The target is a bacterial cupin.

Target sequence: MATHFTVPHAHFTTGMSVYPVGEGAPMHKHNCDEQVTLLEGTGECEIGGVITPLAYLDSTYIPAGIFHCFRNMGTTPMRILWVYDTVRVTRTFAADGIEVEHLSPADLMGNALSQ

Starting minibinder: DDRFARPPRVRVTVDGEPVPVEPNPPPFARFETDRGDLFLFTFRYTFGGRSYFATAVRFRDPDDPRLRPEDVRLINTPRDPTPRRLTADVFADR

The predicted pose of the binder on its target:
């Protein structure tokens, strides 16, 4: 089960997620720009249809409305740092088109069921 | 373990080119890990006429009170598909 942590910030939504091997963020998009930086482990991202491997301190910038996902394809837990350009973040899942509040119960349920 | 005497400032480059940064000093958060404290400095920078944001990541080793410099490699952005190197120098006083 992925673990999510938030870090208080006046102007951004900032935090971290730790994904077990074989897990990751499902395909989704946001109402805002996002930056994601890999802090531990390895993985890959798919952004706008382009798959890119991620190593320590690789960072991606994801414009609002662009579908993306992150996958732990390595052998150890993957920790990513995320920063969103707003305090009220939504996620829209590609699988069902449903928009939810970031880290709400509906968001956490969607993350657990999507692979 | 000690708080900074003054908020650290940053100097940021993209592929070696200095870029404007705001706010400076950036707000930061401290996050405890099993390898020591992790400091996250979040700021906006301007590159190619567009505004972006980034987080400079720094560790403090439990046995070394100074922040370790780490460079972030920006590797995938639909606004600029060319991979670029983001370097943030963090200037911290104890």
């Amino acid at each position: 089960m992925a673990t999510h942590f938030t870090v208080p910030h006046a102007h951004f939504t900032t935090g971290m997620s730790v994904y077990p091997v074989g897990e990751g963020a499902p395909m989704h998009k946001h109402n805002c720009d996002e930056q994601v930086t890999l802090l531990e482990g390895t993985g890959e991202c798919e952004i706008g249809g382009v798959i890119t491997p991620l190593a320590y301190l690789d960072s991606t910038y994801i414009p609002a409305g662009i579908f993306h996902c992150f996958r732990n394809m390595g052998t150890t837990p993957m920790r990513i740092l995320w920063v969103y350009d707003t305090v009220r973040v939504t996620r829209t899942f590609a699988a069902d088109g449903i928009e939810v509040e970031h880290l709400s119960p509906a968001d956490l349920m969607g993350n657990a069921l999507s692979q | 373990d000690d708080r900074f005497a003054r908020p650290p400032r940053v100097r940021v480059t993209v592929d070696g080119e200095p870029v404007p940064v705001e706010p400076n000093p950036p707000p930061f958060a401290r996050f405890e890990t099993d390898r020591g404290d992790l400091f996250l400095f979040t700021f906006r920078y301007t590159f190619g006429g567009r505004s972006y944001f980034a987080t400079a990541v720094r560790f403090r080793d439990p046995d070394d009170p100074r922040l370790r410099p780490e460079d972030v490699r920006l590797i995938n952005t639909p606004r600029d598909p060319t991979p670029r190197r983001l370097t943030a120098d963090v200037f911290a006083d104890r």

All structures and binding outcomes here are computed predictions, not measurements.

The first candidate is T42V, and its predicted effect is better target engagement than the starting design's. On the binder's third strand, Thr42 and Val42 both rest against the target's Phe12. Replacing a hydroxyl with a methyl plausibly suits that aromatic neighbor. The binder also shifts, bringing its Phe31 onto the target's Gly15 and Leu81 while giving up some contacts along its fourth strand. T42V is carried forward.

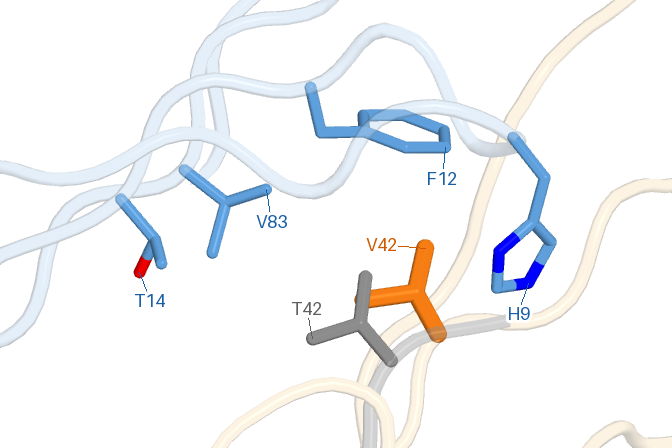
T42V, with the old side chain in gray, the new one in orange and the target's His9, Phe12, Thr14 and Val83 in blue. Here and below, any dashes link polar atoms that lie close in one sampled model; the discussion ignores those that don't recur across predictions.

For the Y52R candidate, we'd expect binding to be far weaker than that of the best design so far. Tyrosine and arginine at this fourth-strand position both lie against the target's Tyr61, so the contacts don't explain the drop. An aromatic ring may serve here better than a flexible, charged chain. Tyr52 stays.

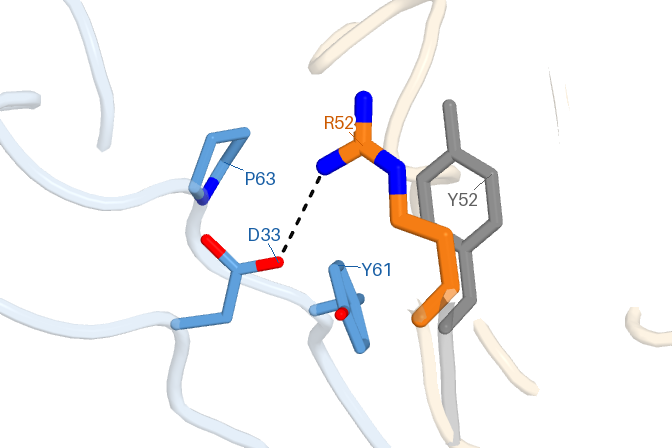
Y52R with the target's Asp33, Tyr61 and Pro63.

L74Q is likely a wash. Leu74, in a binder loop, only grazes the target's Gln35 and Ser59, whereas glutamine forms a hydrogen bond to Gln35. That bond may merely repay the cost of taking an amide out of water. The substitution is not kept.

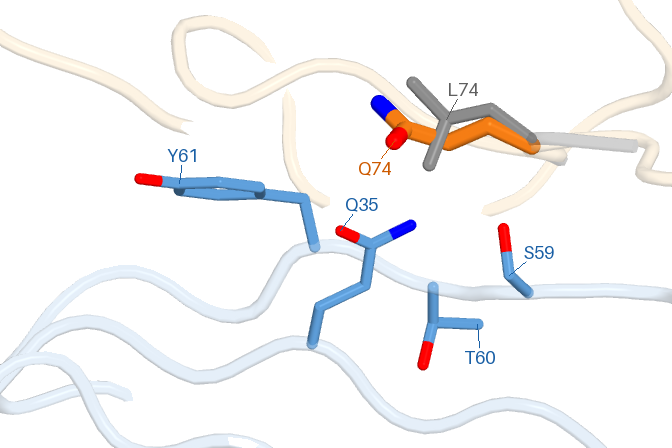
L74Q with the target's Gln35, Ser59, Thr60 and Tyr61.

L40M probably leaves the binder holding the target much less tightly. From the third strand, Leu40 reaches the target's Thr14, Leu81 and Val83. Methionine keeps the first two but loses Val83, which suggests that this patch favors leucine's branched shape and that being nonpolar is not enough. Leu40 is retained.

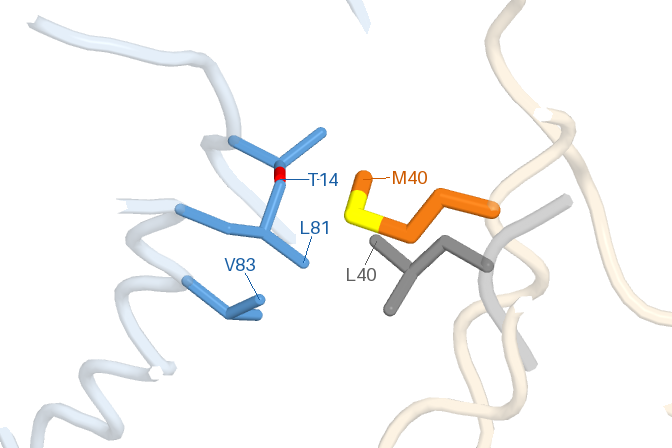
L40M with the target's Thr14, Leu81 and Val83.

Should A54Q be adopted, the target is predicted to be held more weakly. Neither residue at this fourth-strand position does more than brush the target's Gln35. Elsewhere, the binder's Phe53 loses the target's Asp33 and Glu34, and its Phe31 loses Gly15. The larger side chain may unsettle the surrounding fit, and the gains, including a salt bridge from the binder's Asp34 to the target's Arg79, do not compensate. Ala54 stays.

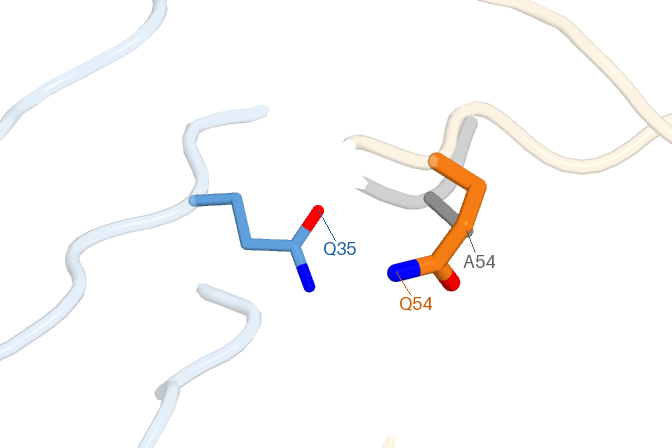
A54Q with the target's Gln35.

The next candidate is F53Y, whose computed binding is far weaker than that of the best design so far. Phe53, on the fourth strand, nestles among the target's Phe12, Asp33, Glu34, Gln35, Tyr61, Val83 and Asp85. With tyrosine, the binder cannot be placed reliably, so there are no new contacts to interpret. The site may be too snug for an added hydroxyl. Phe53 remains.

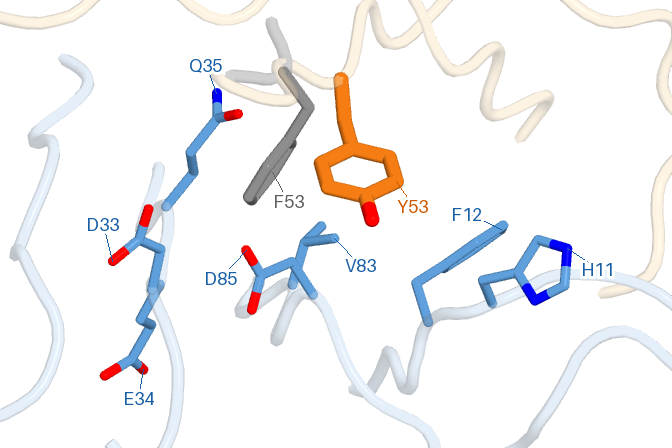
F53Y with nearby target residues, including Phe12, Asp33, Glu34, Gln35 and Val83.

The predicted effect of F31N is reduced engagement. Phe31 extends from the second strand across the target's Phe5, Thr14, Gly15, Met16 and Leu81. Asparagine only skims Thr6 and Thr14, and the binder moves. A small polar group probably cannot cover this broad, largely hydrophobic surface, even though the binder's Thr33 picks up the target's Met16. Phe31 is kept.

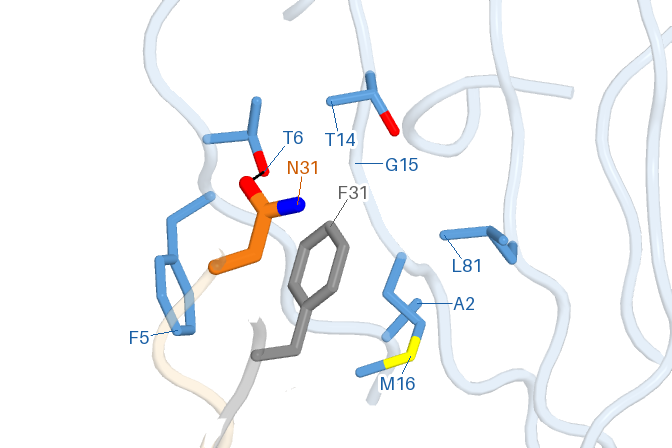
F31N with nearby target residues, including Phe5, Thr6, Thr14, Met16 and Leu81.

With V57L, we'd expect stronger binding than with the best design so far. Val57, on the binder's fourth strand, hardly reaches the target's Leu81, while leucine settles against the target's Thr37. The extra carbon appears to bridge a gap to the target's sheet, and no contacts are lost elsewhere. V57L joins T42V in the best design so far.

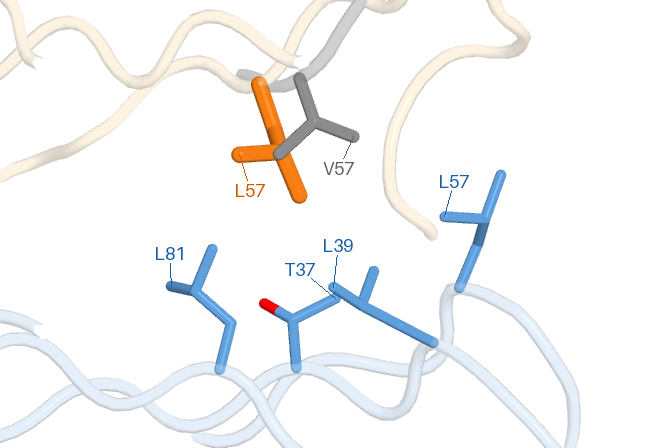
V57L with the target's Thr37, Leu39, Leu57 and Leu81.

R79P is likely a setback for binding. The binder's Arg79, in a loop, leans on the target's Ile66, whereas proline makes no lasting contact. Proline presumably lacks the reach, and it also restricts the backbone. A new contact between the binder's Ile75 and the target's Thr60 does not offset this, and Arg79 stays.

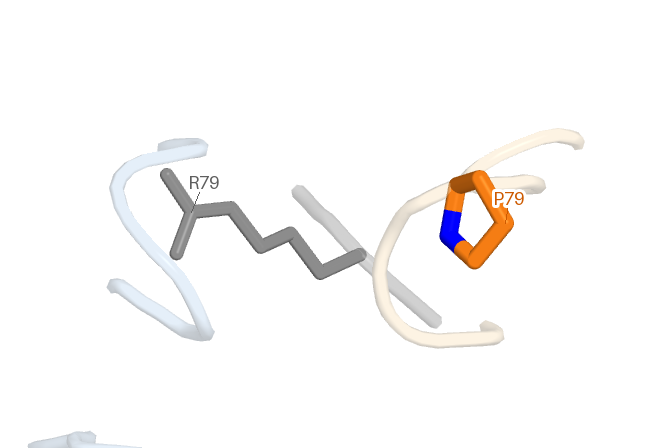
R79P, with the old binder laid onto the new pose and no target residue close enough to draw.

V72L probably loosens the binder's hold. Val72 sits in a loop against the target's Ser59, and leucine, though larger, fails to keep steady contact with the target. The compact shape of valine may fit better here, or its branching near the backbone may help keep the loop extended. Val72 is retained.

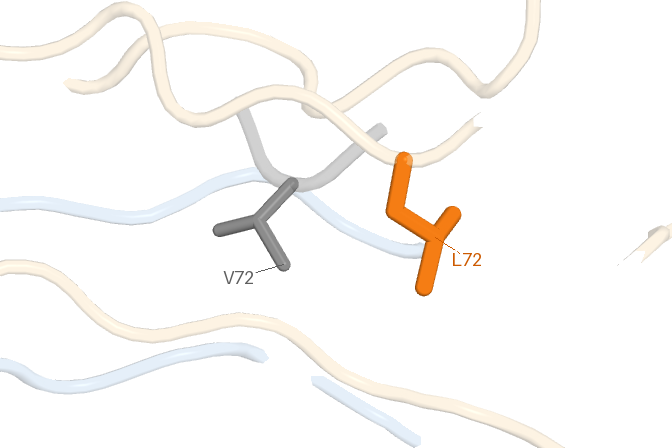
V72L, with the old binder superimposed on the new pose and no target residue near enough to show.

If I75G is adopted, the modelled hold on the target weakens. Ile75 rests on the target's Asp58 and makes a backbone hydrogen bond with Ser59, while glycine only grazes Gln35, Ser59 and Tyr61. The binder shifts, and its Arg73 loses both its backbone bonds to the target's Leu57 and Ser59 and its salt bridge to Asp58. Glycine's flexibility may undo the pairing of this loop with the target's strand. Ile75 stays.

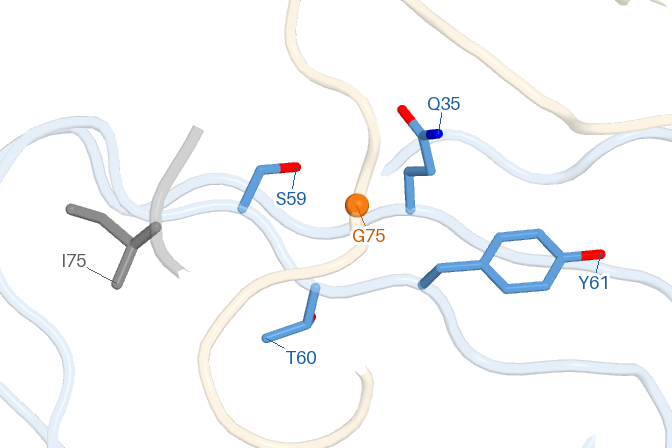
I75G with the target's Gln35, Ser59, Thr60 and Tyr61, the old binder laid onto the new pose.

For the D64R candidate, predicted binding is far weaker than that of the best design so far. Asp64, in a loop, has no persistent contact with the target, and arginine merely brushes the target's Tyr56. Yet the pose changes, pulling the binder's Ala29 off the target's Phe12 and its Phe31 off Phe5 and Val7. The effect seems indirect, perhaps because aspartate helps shape the loop or because reversing the charge alters docking. Asp64 remains.

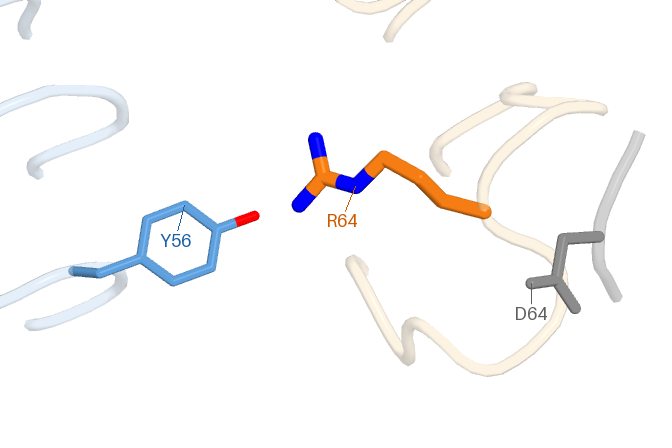
D64R with the target's Tyr56, the old binder overlaid on the new pose.

The computed effect of P78L is poorer engagement. Pro78, in a loop, lies against the target's Val50, and leucine finds no stable partner. As the binder shifts, its Ala29, Phe31 and Leu57 lose the target's Phe12, Val7 and Thr37, respectively. Proline's rigidity may help position more than its own stretch of chain, and Pro78 is kept.

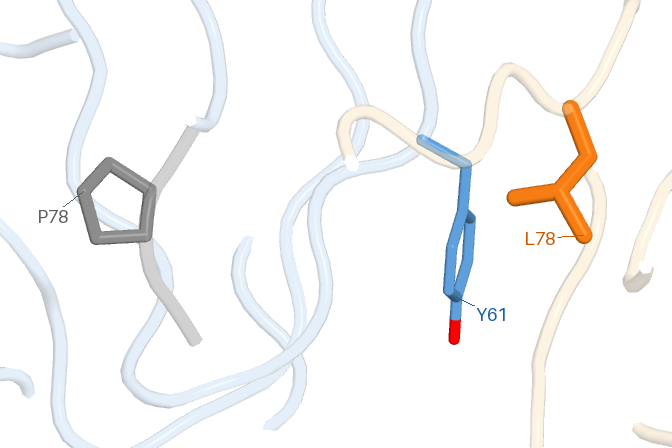
P78L with the target's Tyr61, the old binder laid onto the new pose.

For R73M, we'd expect weaker binding. The binder's Arg73 pairs its backbone with the target's Leu57 and Ser59 and forms a salt bridge to Asp58. Methionine keeps none of this, and in the altered pose the binder's Ile75 also lets go of Asp58 and Ser59. Since methionine could make the same backbone bonds, the charge pair may be what holds the loop in register. New contacts, such as a salt bridge from the binder's Arg50 to the target's Asp33, fall short of replacing it. Arg73 stays.

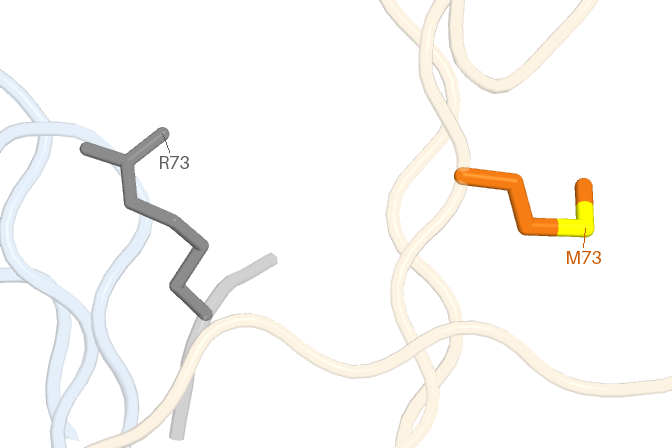
R73M, with the old binder overlaid on the new pose and no target residue within drawing range.

D71E is likely a step back for binding. Asp71, in a binder loop, lightly touches the target's Leu57. Glutamate keeps the charge but loses that touch, while the binder's Phe53 gains the target's Tyr84. These small differences don't explain the result. Asp71 is retained.

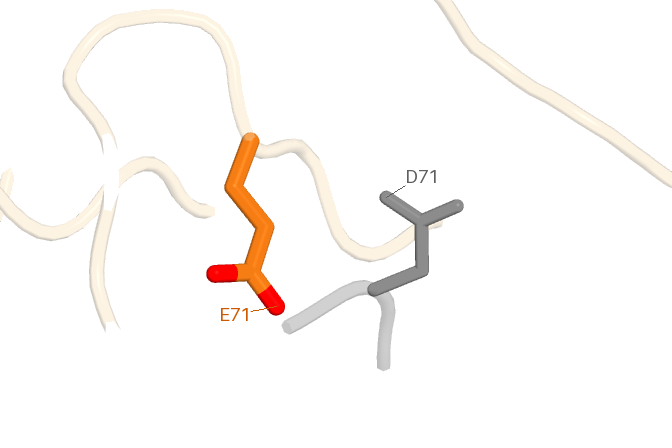
D71E, with the old binder laid onto the new pose and no target residue close enough to appear.

L40E probably makes the binder grip less tightly. Glutamate forms a hydrogen bond to the target's Thr14 and still meets Leu81, but like methionine it loses Val83. Farther away, the binder's Thr77, Pro78 and Arg79 part from the target's Ile47, Val50 and Ile66. Both substitutions at this position point to a need for leucine's shape, and a charge beside nonpolar residues may carry its own cost. Leu40 stays.

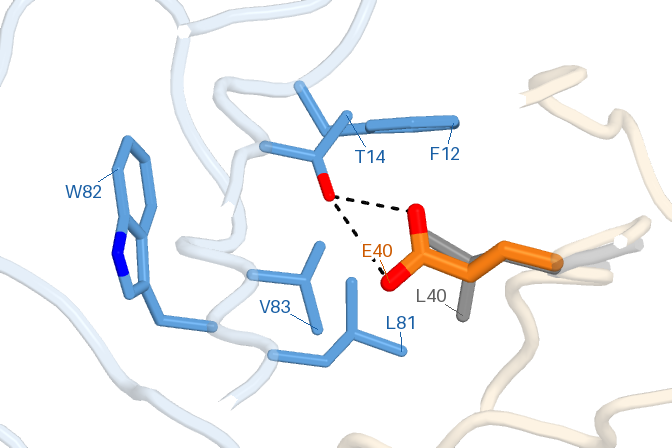
L40E with the target's Phe12, Thr14, Leu81, Trp82 and Val83.

Should F59I be adopted, the target is expected to be held more loosely. The binder's Phe59, on the fourth strand, only skims the target's Tyr56, and isoleucine does the same with Tyr56 and Leu57. The pose shifts, however, and the binder's Ala29, Phe31 and Leu57 lose the target's Phe12, Val7 and Thr37. The ring may matter mainly for supporting the binder's own structure. Phe59 is kept.

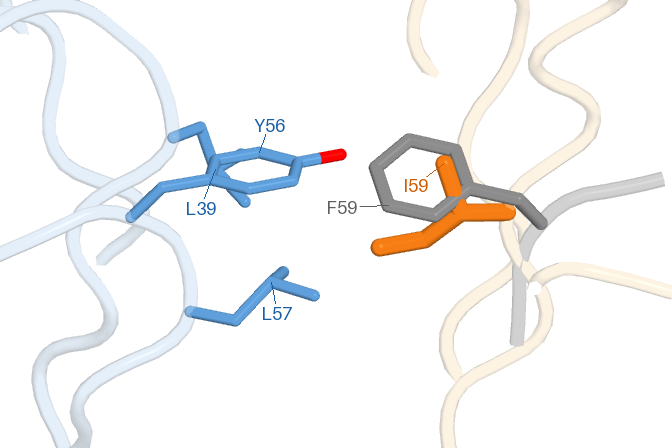
F59I with the target's Leu39, Tyr56 and Leu57.

The best design overall is T42V/V57L. It is predicted to bind far better than the starting design, and its interface is modelled with confidence.

Final sequence: DDRFARPPRVRVTVDGEPVPVEPNPPPFARFETDRGDLFLFVFRYTFGGRSYFATALRFRDPDDPRLRPEDVRLINTPRDPTPRRLTADVFADR

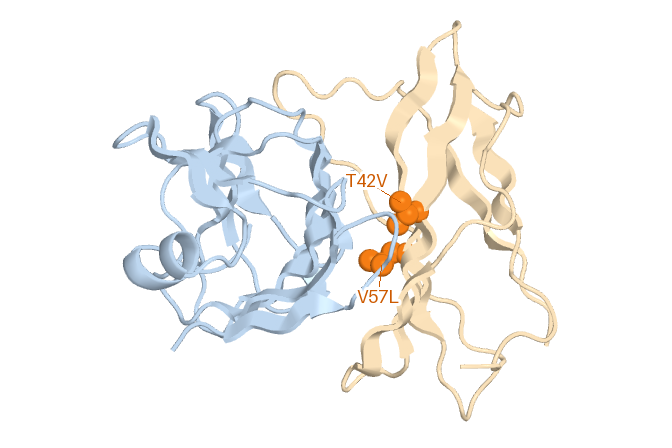
The final complex, with the target in pale blue, the binder in pale orange and the side chains of Val42 and Leu57 as orange spheres.

Against this target, the predictions favor well-fitted hydrophobic side chains on the binder's strands. Position 31 needs a large ring over the target's Phe5, Val7, Met16 and Leu81, and position 53 a phenylalanine beside the target's Gln35, Tyr61 and Val83. Branched nonpolar residues fill in the rest, with Leu40 on the target's Leu81 and Val83, Val42 on Phe12, and Leu57 on Thr37.

They also favor a binder loop paired with the target's strand from Leu57 to Ser59. This uses compact Val72, positively charged Arg73 opposite the target's Asp58, and Ile75, with Pro78 and Arg79 reaching on to the target's Val50 and Ile66. The binder's Arg44 salt bridge to the target's Asp85 and its Thr55 hydrogen bonds to Gln35 are present in the final model but untested by substitution.

The predictions argue against polar groups at binder positions 31, 40 and 53, an unbranched chain at 40, arginine at 52 and glycine at 75. They give no reward for a new hydrogen bond alone. They also favor keeping the binder's Ala54, Phe59, Asp64 and Asp71, which show that a residue with little target contact is not necessarily free to change.